Mutating a nanobody against a bacterial polyketide cyclase/dehydrase/lipid transport protein

Target sequence: MARAYYSTVFEQPAGEVWKIIRDFNNYPVWVHGEGTSEIEDGRSGDSVGAVRSLLYRERRIRQRLLAQSDVECFQTYEFAGPATLPVTDFKATLRVTPVIDGNRAFVEWWANFDCEATARAELTQTLAGWFETWLESLRDAMAV

Starting nanobody, numbered sequentially along the chain: EVQLVESGGGLVQAGGSLRLSCVASGITFGDGAVAWYRQPPGNERDWVATIWEDLTFYADSVKGRFTVSRDNAKNTLYLQMNSLEPEDTATYYCWDYFYEIWGQGTLVTVSS

A model of the two together, with the target as the first chain:
Amino acid sequence: MARAYYSTVFEQPAGEVWKIIRDFNNYPVWVHGEGTSEIEDGRSGDSVGAVRSLLYRERRIRQRLLAQSDVECFQTYEFAGPATLPVTDFKATLRVTPVIDGNRAFVEWWANFDCEATARAELTQTLAGWFETWLESLRDAMAV
Amino acid sequence: EVQLVESGGGLVQAGGSLRLSCVASGITFGDGAVAWYRQPPGNERDWVATIWEDLTFYADSVKGRFTVSRDNAKNTLYLQMNSLEPEDTATYYCWDYFYEIWGQGTLVTVSS
């Protein structure tokens, strides 16, 4: 079992950050700003069991929302089909926690997965770097 | 249709070298994860090497001797095998993680 993790602090209140993240279908709006997404079968983007179908780099990536809490401001998801990286049993979580000092937001993004043992360290580091890049994309989107 | 086709196998003496190729048709490898596996006679299929993005990963048994690479212009995955040993004798398979497909395999026999 491997774990990739990244965290950062946003200058906006946690509620404002969570409002953007909580819609599982909103991913392309703030991550990278590219691609398209739709939720299969007409379900809402905050419904557990919803599958988002992302078109990214000419590949259709399907991800399932496993858990969501508006009270604790987290969402957990998995691949609903083939993963885009050489891993199995992939589960990822985004969580937003209020920082009272300055009315800011602590945002964490992590994933747990299995992989070949000799690939673990580099896969972990690479995925954490992607979480950093994607959270910086969210920061940019919120500054507008 | 979607296909992976391996080639370059054959008979080689211990200490020798071979380069295997896997050509994809119907799909594009791109930056996706693609791997080499091998199945020794009478044994299970074992992982050999993976390329994903610009990263390469190797099984301990082949590290330093084998190099995986990809030529996206030719839609081809390569395995350069140096310092071959009799225990490297196996059928070598190409695997695409996203499309979850195998090639037909190419036989490598290393004689002492």
């Amino acid at each position: 079992m491997a774990r990739a993790y990244y965290s950062t602090v946003f200058e906006q209140p946690a509620g404002e950050v969570w409002k953007i993240i909580r819609d599982f279908n909103n991913y392309p709006v703030w991550v990278h700003g590219e691609g398209t997404s739709e939720i299969e079968d007409g379900r809402s983007g905050d419904s557990v069991g919803a599958v988002r179908s992302l078109l990214y780099r000419e590949r259709r990536i399907r991800q399932r929302l496993l858990a969501q809490s508006d009270v604790e401001c987290f969402q957990t998801y998995e691949f609903a089909g083939p993963a885009t990286l050489p891993v199995t049993d992939f589960k990822a979580t985004l969580r937003v926690t209020p920082v009272i000092d300055g009315n800011r937001a602590f945002v964490e993004w992590w994933a747990n997965f299995d992989c070949e043992a000799t690939a673990r360290a580099e896969l972990t580091q690479t995925l954490a770097g992607w979480f950093e890049t994607w959270l910086e994309s969210l920061r940019d989107a919120m500054a507008v | 249709e979607v296909q992976l086709v391996e080639s370059g196998g054959g008979l080689v003496q211990a200490g020798g070298s071979l380069r295997l190729s896997c050509v994809a048709s119907g799909i594009t490898f791109g930056d996706g994860a693609v791997a080499w596996y091998r199945q020794p006679p009478g044994n299970e299929r074992d992982w050999v090497a993976t390329i994903w993005e610009d990263l390469t990963f190797y099984a301990d048994s082949v590290k330093g001797r084998f190099t995986v690479s990809r030529d996206n212009a030719k839609n081809t995955l390569y395995l350069q095998m140096n310092s071959l040993e009799p225990e490297d004798t196996a059928t070598y398979y190409c695997w695409d993680y996203f499309y979850e497909i195998w090639g037909q395999g190419t036989l490598v026999t290393v004689s002492s």

All structures here are computed, and every verdict on binding comes from a prediction of the interface, with nothing measured.

What does G32W, in the nanobody's CDR1, do in the first round?

Result: The variant underperforms in silico, so the starting sequence remains the working design. Glycine only grazes the target's R59, and with tryptophan the model cannot place the nanobody reliably. The contacts do not show why.

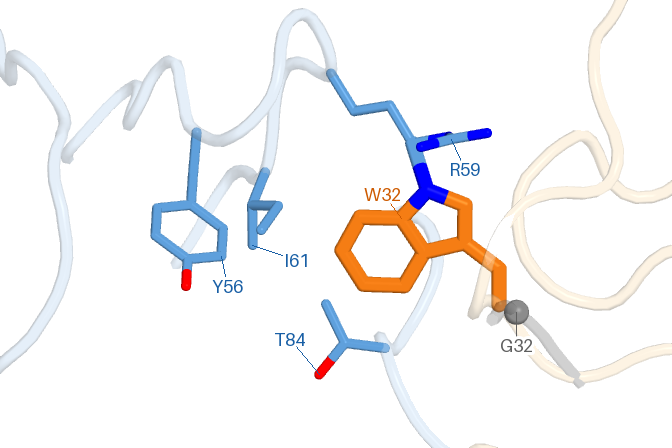
G32W beside target Y56, R59, I61 and T84, with the old side chain gray, the new one orange and target residues blue. Throughout, dashed lines are the polar contacts of just the one model drawn; some don't hold up in repeat predictions, and the text doesn't count them.

How does A33V/W52V/E53F, spanning CDR1 and CDR2, fare?

Result: It ranks worse and is dropped. In the working design, A33 rests on target P86, while W52 hydrogen-bonds to the target's T84 backbone and lies against L85, P86, L123, T126 and W130. E53 forms a salt bridge with target R57 and touches W130. The variant's pose is uncertain. Losing the large ring is a plausible cause, but the three mutations cannot be judged separately.

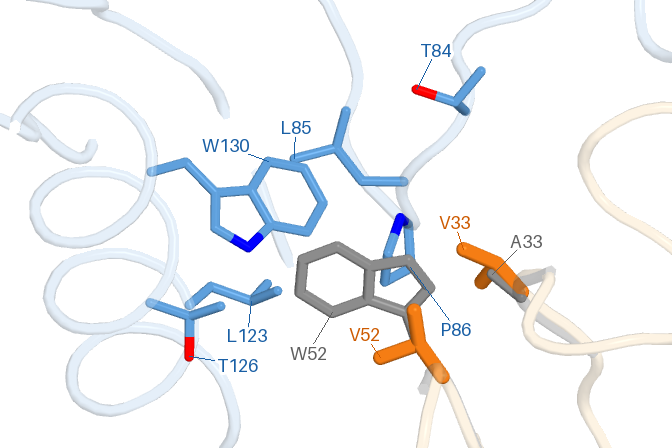
W52V and A33V, overlaid on the earlier pose, with target T84, L85, P86, L123, T126 and W130.

What about Y99F in CDR3?

Result: This is a poorer predicted binder and is not kept. The tyrosine has only marginal contact with target R59, yet removing its hydroxyl leaves no dependable pose. So faint a contact explains little.

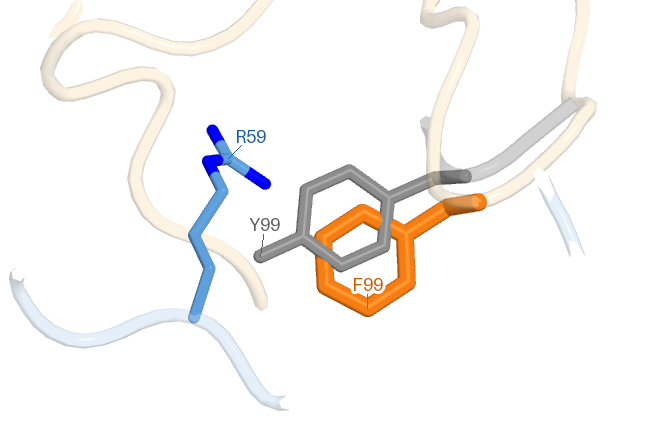
Y99F next to target R59.

What happens when CDR1 and CDR3 change together in G32W/Y97F/Y99D?

Result: The combination outperforms the start in silico and becomes the working design. Where glycine merely brushed target R59, W32 lies against Y56, R57, R59, I61 and T84. F97 keeps the tyrosine's contact with target P86. D99 turns a faint contact with R59 into a salt bridge, and the nanobody's unchanged D96 gains one to the same arginine, while its F98 loses touch with target T84.

Tryptophan can cover both hydrophobic groups and the aliphatic stems of arginines, and aspartate complements their charge. Since G32W alone ranks worse, any benefit from it apparently depends on one or both CDR3 mutations.

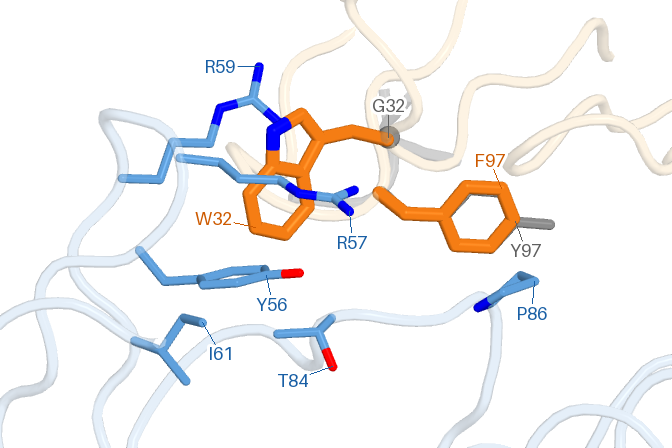
G32W and Y97F among target Y56, R57, R59, I61, T84 and P86.

How does the design respond to F57S in CDR2?

Result: It falls far behind in the prediction, and F57 stays. The phenylalanine lies along a target helix at A119, E122 and L123. The serine variant cannot be placed with confidence, probably because a small polar side chain cannot cover that partly hydrophobic surface.

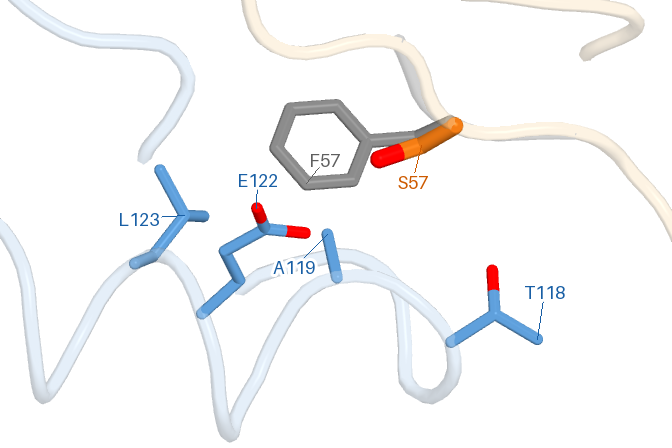
F57S, overlaid on the earlier pose, with target T118, A119, E122 and L123.

What is the effect of F98Q in CDR3?

Result: The mutation is predicted to destabilize the complex greatly and is discarded. F98 sits against target R59, I61 and P82, whereas glutamine yields no trustworthy arrangement. A flexible amide is likely a poor substitute for a flat, nonpolar ring beside isoleucine and proline.

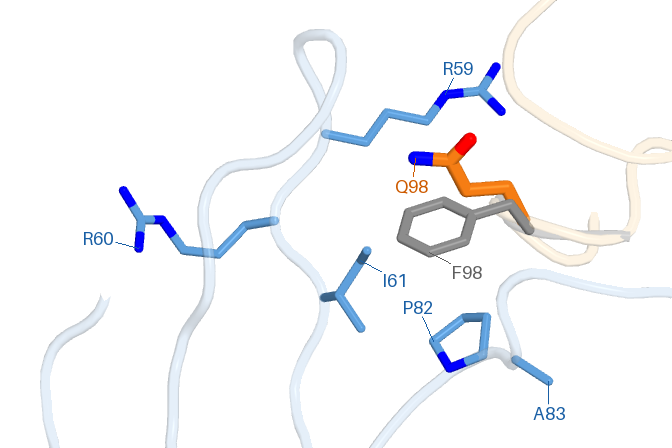
F98Q, overlaid on the earlier pose, with target R59, R60, I61, P82 and A83.

What if W32G returns that CDR1 position to glycine?

Result: The reversion ranks far worse, so W32 is retained. It removes the ring that spans target Y56, R57, R59, I61 and T84, and the pose becomes unreliable. With F97 and D99 still present, this isolates the tryptophan as a necessary part of the working design, even though it does not help the starting sequence on its own.

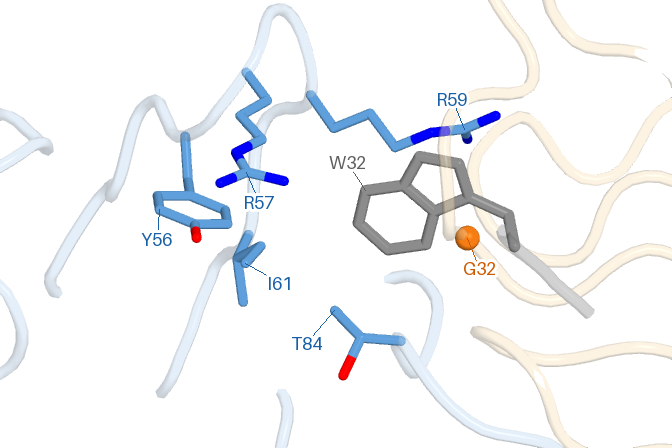
W32G with target Y56, R57, R59, I61 and T84.

Where does L55R, in CDR2, leave the design?

Result: It is a much poorer predicted binder and is set aside. L55 leans on E122 and T126 of the target helix. Arginine might seem a natural partner for that glutamate, but no credible pose emerges. The site may prefer compact hydrophobic contact to a long, charged side chain.

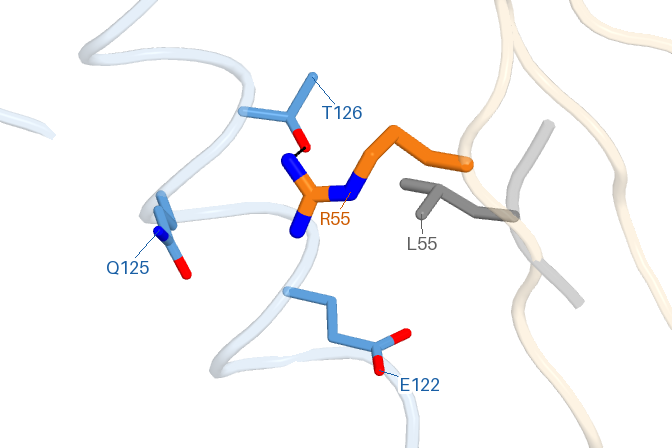
L55R near target E122, Q125 and T126.

How does F97T in CDR3 compare?

Result: Threonine underperforms by a wide margin in silico, and F97 remains. Both tyrosine and phenylalanine here contact target P86, while threonine leaves the placement unresolved. Aromatic faces stack well against proline, which a short, branched side chain probably cannot reproduce.

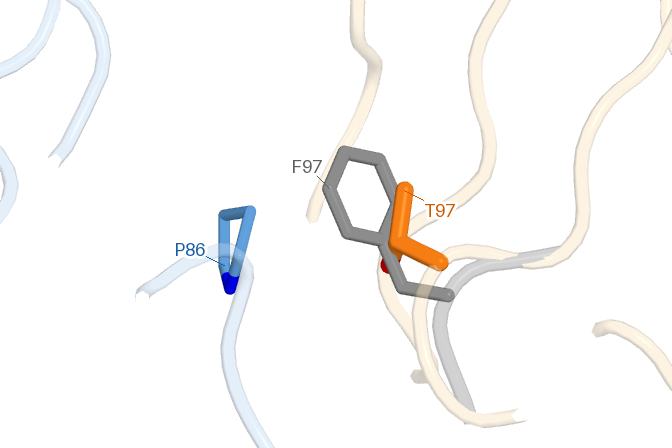
F97T, overlaid on the earlier pose, with target P86.

What comes of D31N in CDR1?

Result: It comes out ahead in the prediction and joins the working design. D31 forms a salt bridge with target R57, whereas the similarly shaped but neutral asparagine only skims it. The contacts do not account for the gain, though they show that this bridge is dispensable in the model.

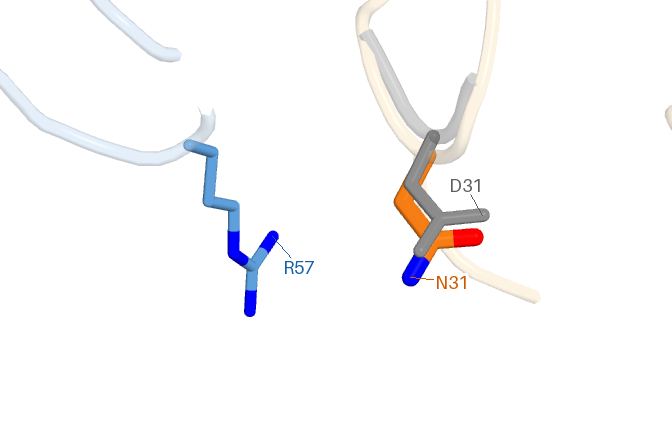
D31N beside target R57.

What does W52H do in CDR2?

Result: The variant ranks far worse and is rejected. W52 combines a hydrogen bond to the target's T84 backbone with broad contact across L85, P86, L123, T126 and W130. Histidine can also donate a hydrogen bond, yet gives no convincing pose. Its smaller, more polar ring presumably cannot fill the space between the target's loop and helix.

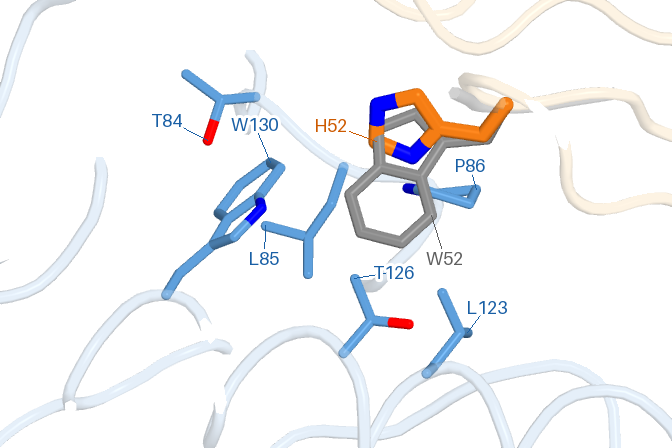
W52H, overlaid on the earlier pose, with target T84, L85, P86, L123, T126 and W130.

How does D99N in CDR3 turn out?

Result: It is predicted to destabilize the complex severely, so D99 is kept. Asparagine cannot form the aspartate's salt bridge to target R59, and the model loses confidence in the pose. The charge seems to matter here, although the same substitution ranks better at nanobody position 31.

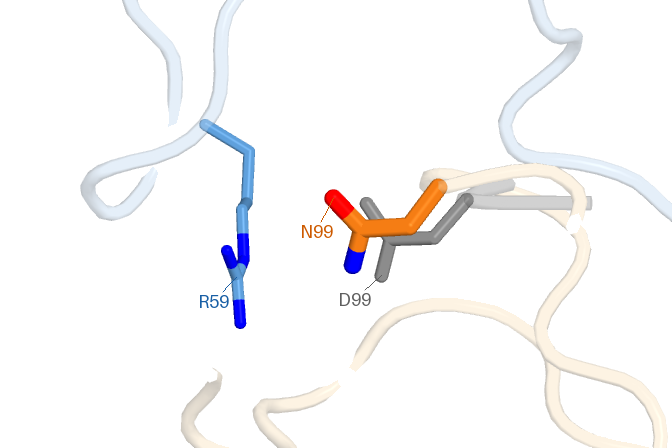
D99N beside target R59.

And W32L, in CDR1?

Result: Leucine trails far behind in the prediction and is not adopted. No reliable geometry replaces the tryptophan's contacts with target Y56, R57, R59, I61 and T84. Together with the glycine reversion, this suggests that the working design needs a broad ring here, beyond hydrophobicity alone.

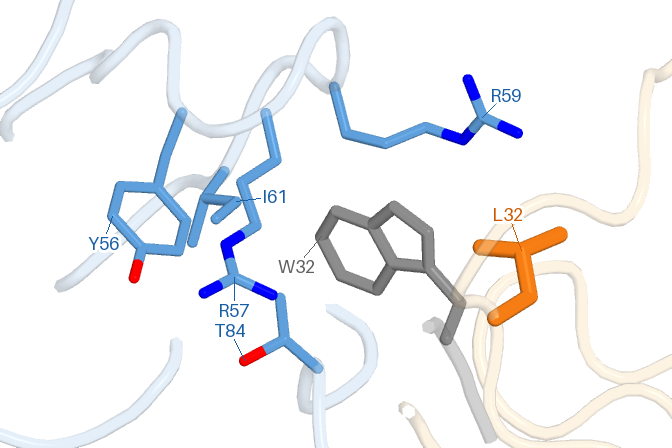
W32L with target Y56, R57, R59, I61 and T84.

What follows from F98Y in CDR3?

Result: It makes a far poorer predicted binder, leaving the working design unchanged. F98 now touches target R59, I61, P82 and A83, and adding just a hydroxyl puts the pose in doubt. As with glutamine, a polar group may be unwelcome here, or the site may lack room for it.

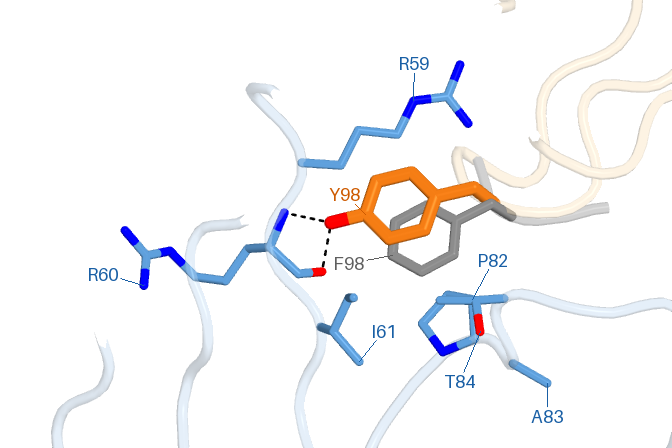
F98Y among target R59, R60, I61, P82, A83 and T84.

How does the design fare with D96L in CDR3?

Result: It outperforms the working design in silico and takes its place. The salt bridge from D96 to target R59 gives way to a glancing leucine contact, and the nanobody's I27 now rests against R59. One possible reading is that D99 already satisfies the arginine's charge, so more nonpolar surroundings serve it better than another aspartate.

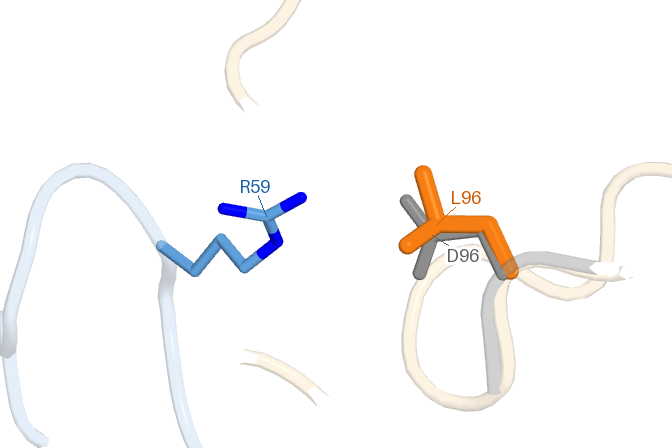
D96L beside target R59.

What does Y58F/F98E/E100A, across CDR2 and CDR3, produce?

Result: The variant ranks far worse and is abandoned, with no well-defined pose. The nanobody's Y58 hydrogen-bonds through its backbone to target T118, which phenylalanine could in principle also do. F98 contacts target R59, R60, I61, P82 and A83, and E100 touches P82. Putting a charge at position 98 is a likely culprit given the earlier substitutions there, but this round does not isolate it.

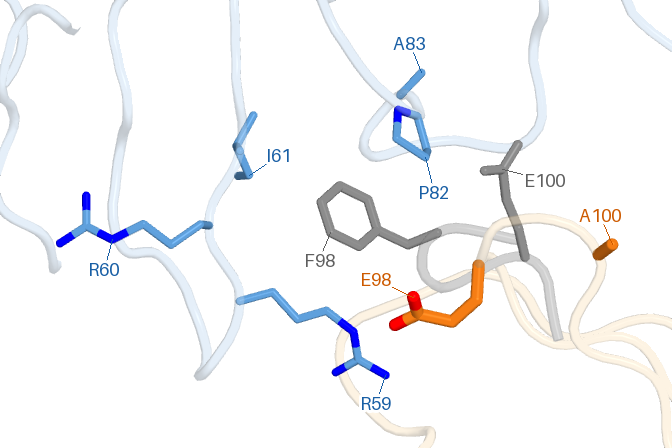
F98E and E100A, overlaid on the earlier pose, with target R59, R60, I61, P82 and A83.

What about N31R/E53F/F98I, which involves all three CDRs?

Result: It underperforms heavily in silico and is not carried forward. N31R puts a positive charge where asparagine skims target R57, E53F removes a salt bridge to that arginine, and F98I takes away the ring lying against target R59, R60, I61, P82 and A83. Any of these could explain why the model finds no secure placement.

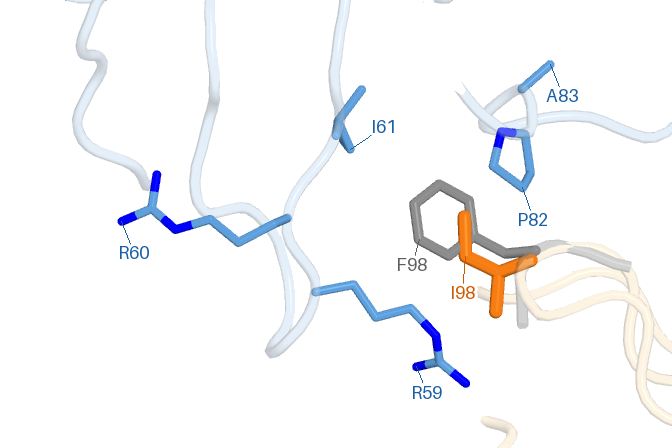
F98I, overlaid on the earlier pose, with target R59, R60, I61, P82 and A83.

What is the outcome of F98G in CDR3?

Result: Glycine comes out far behind in the prediction, so F98 stays. A pose is still modelled, with a backbone-to-backbone hydrogen bond to target A83 replacing the ring's contacts. The nanobody's L96 settles against target R59, and F97 gains a backbone hydrogen bond to R59 and contact with T84. However, its T28 loses a hydrogen bond to R59, and W52 loses its bond to T84. The new contacts apparently cannot repay these losses and the missing ring.

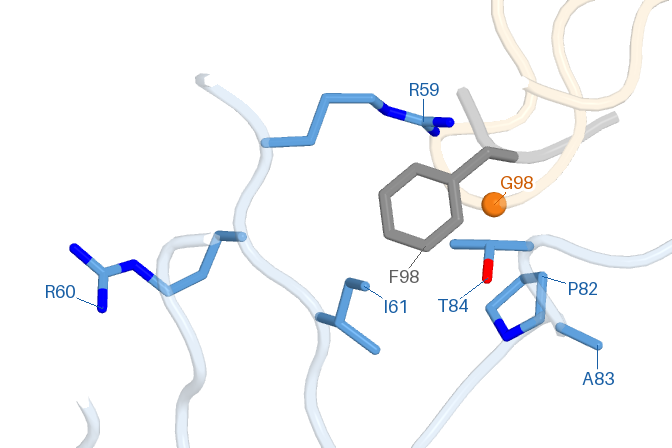
F98G with target R59, R60, I61, P82, A83 and T84.

The best design overall carries D31N/G32W/D96L/Y97F/Y99D. It is a far better predicted binder than the start, with a moderately confident modelled interface.

Final sequence: EVQLVESGGGLVQAGGSLRLSCVASGITFGNWAVAWYRQPPGNERDWVATIWEDLTFYADSVKGRFTVSRDNAKNTLYLQMNSLEPEDTATYYCWLFFDEIWGQGTLVTVSS

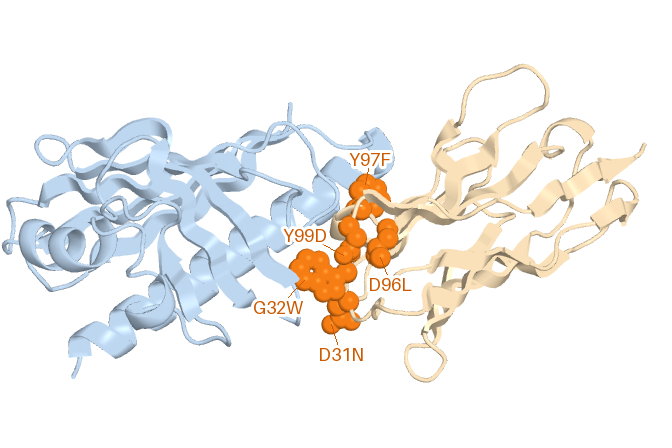
The final complex, with the target pale blue, the nanobody pale orange and side chains that differ from the start as orange spheres.

What does this target want from a binder?

The predictions favor aromatic cover at several sites on the target: nanobody W32 over Y56, R57, R59, I61 and T84; F98 against R59, I61 and the P82–A83 loop; F97 on P86; and W52 between that proline's loop and the helix bearing L123, T126 and W130. Along the helix, they favor hydrophobic L55 and F57 on the nanobody.

Charge is favored selectively. The nanobody's D99 should keep its pairing with target R59, while neutral N31 and L96 rank better than aspartates despite the lost salt bridges. Nanobody E53 also pairs with target R57, but is never tested alone.

The predictions argue against shrinking the key rings, placing arginine at nanobody position 55, or replacing F98, even with tyrosine. They also favor keeping W32 together with the CDR3 mutations that accompany it, since it ranks worse when added alone.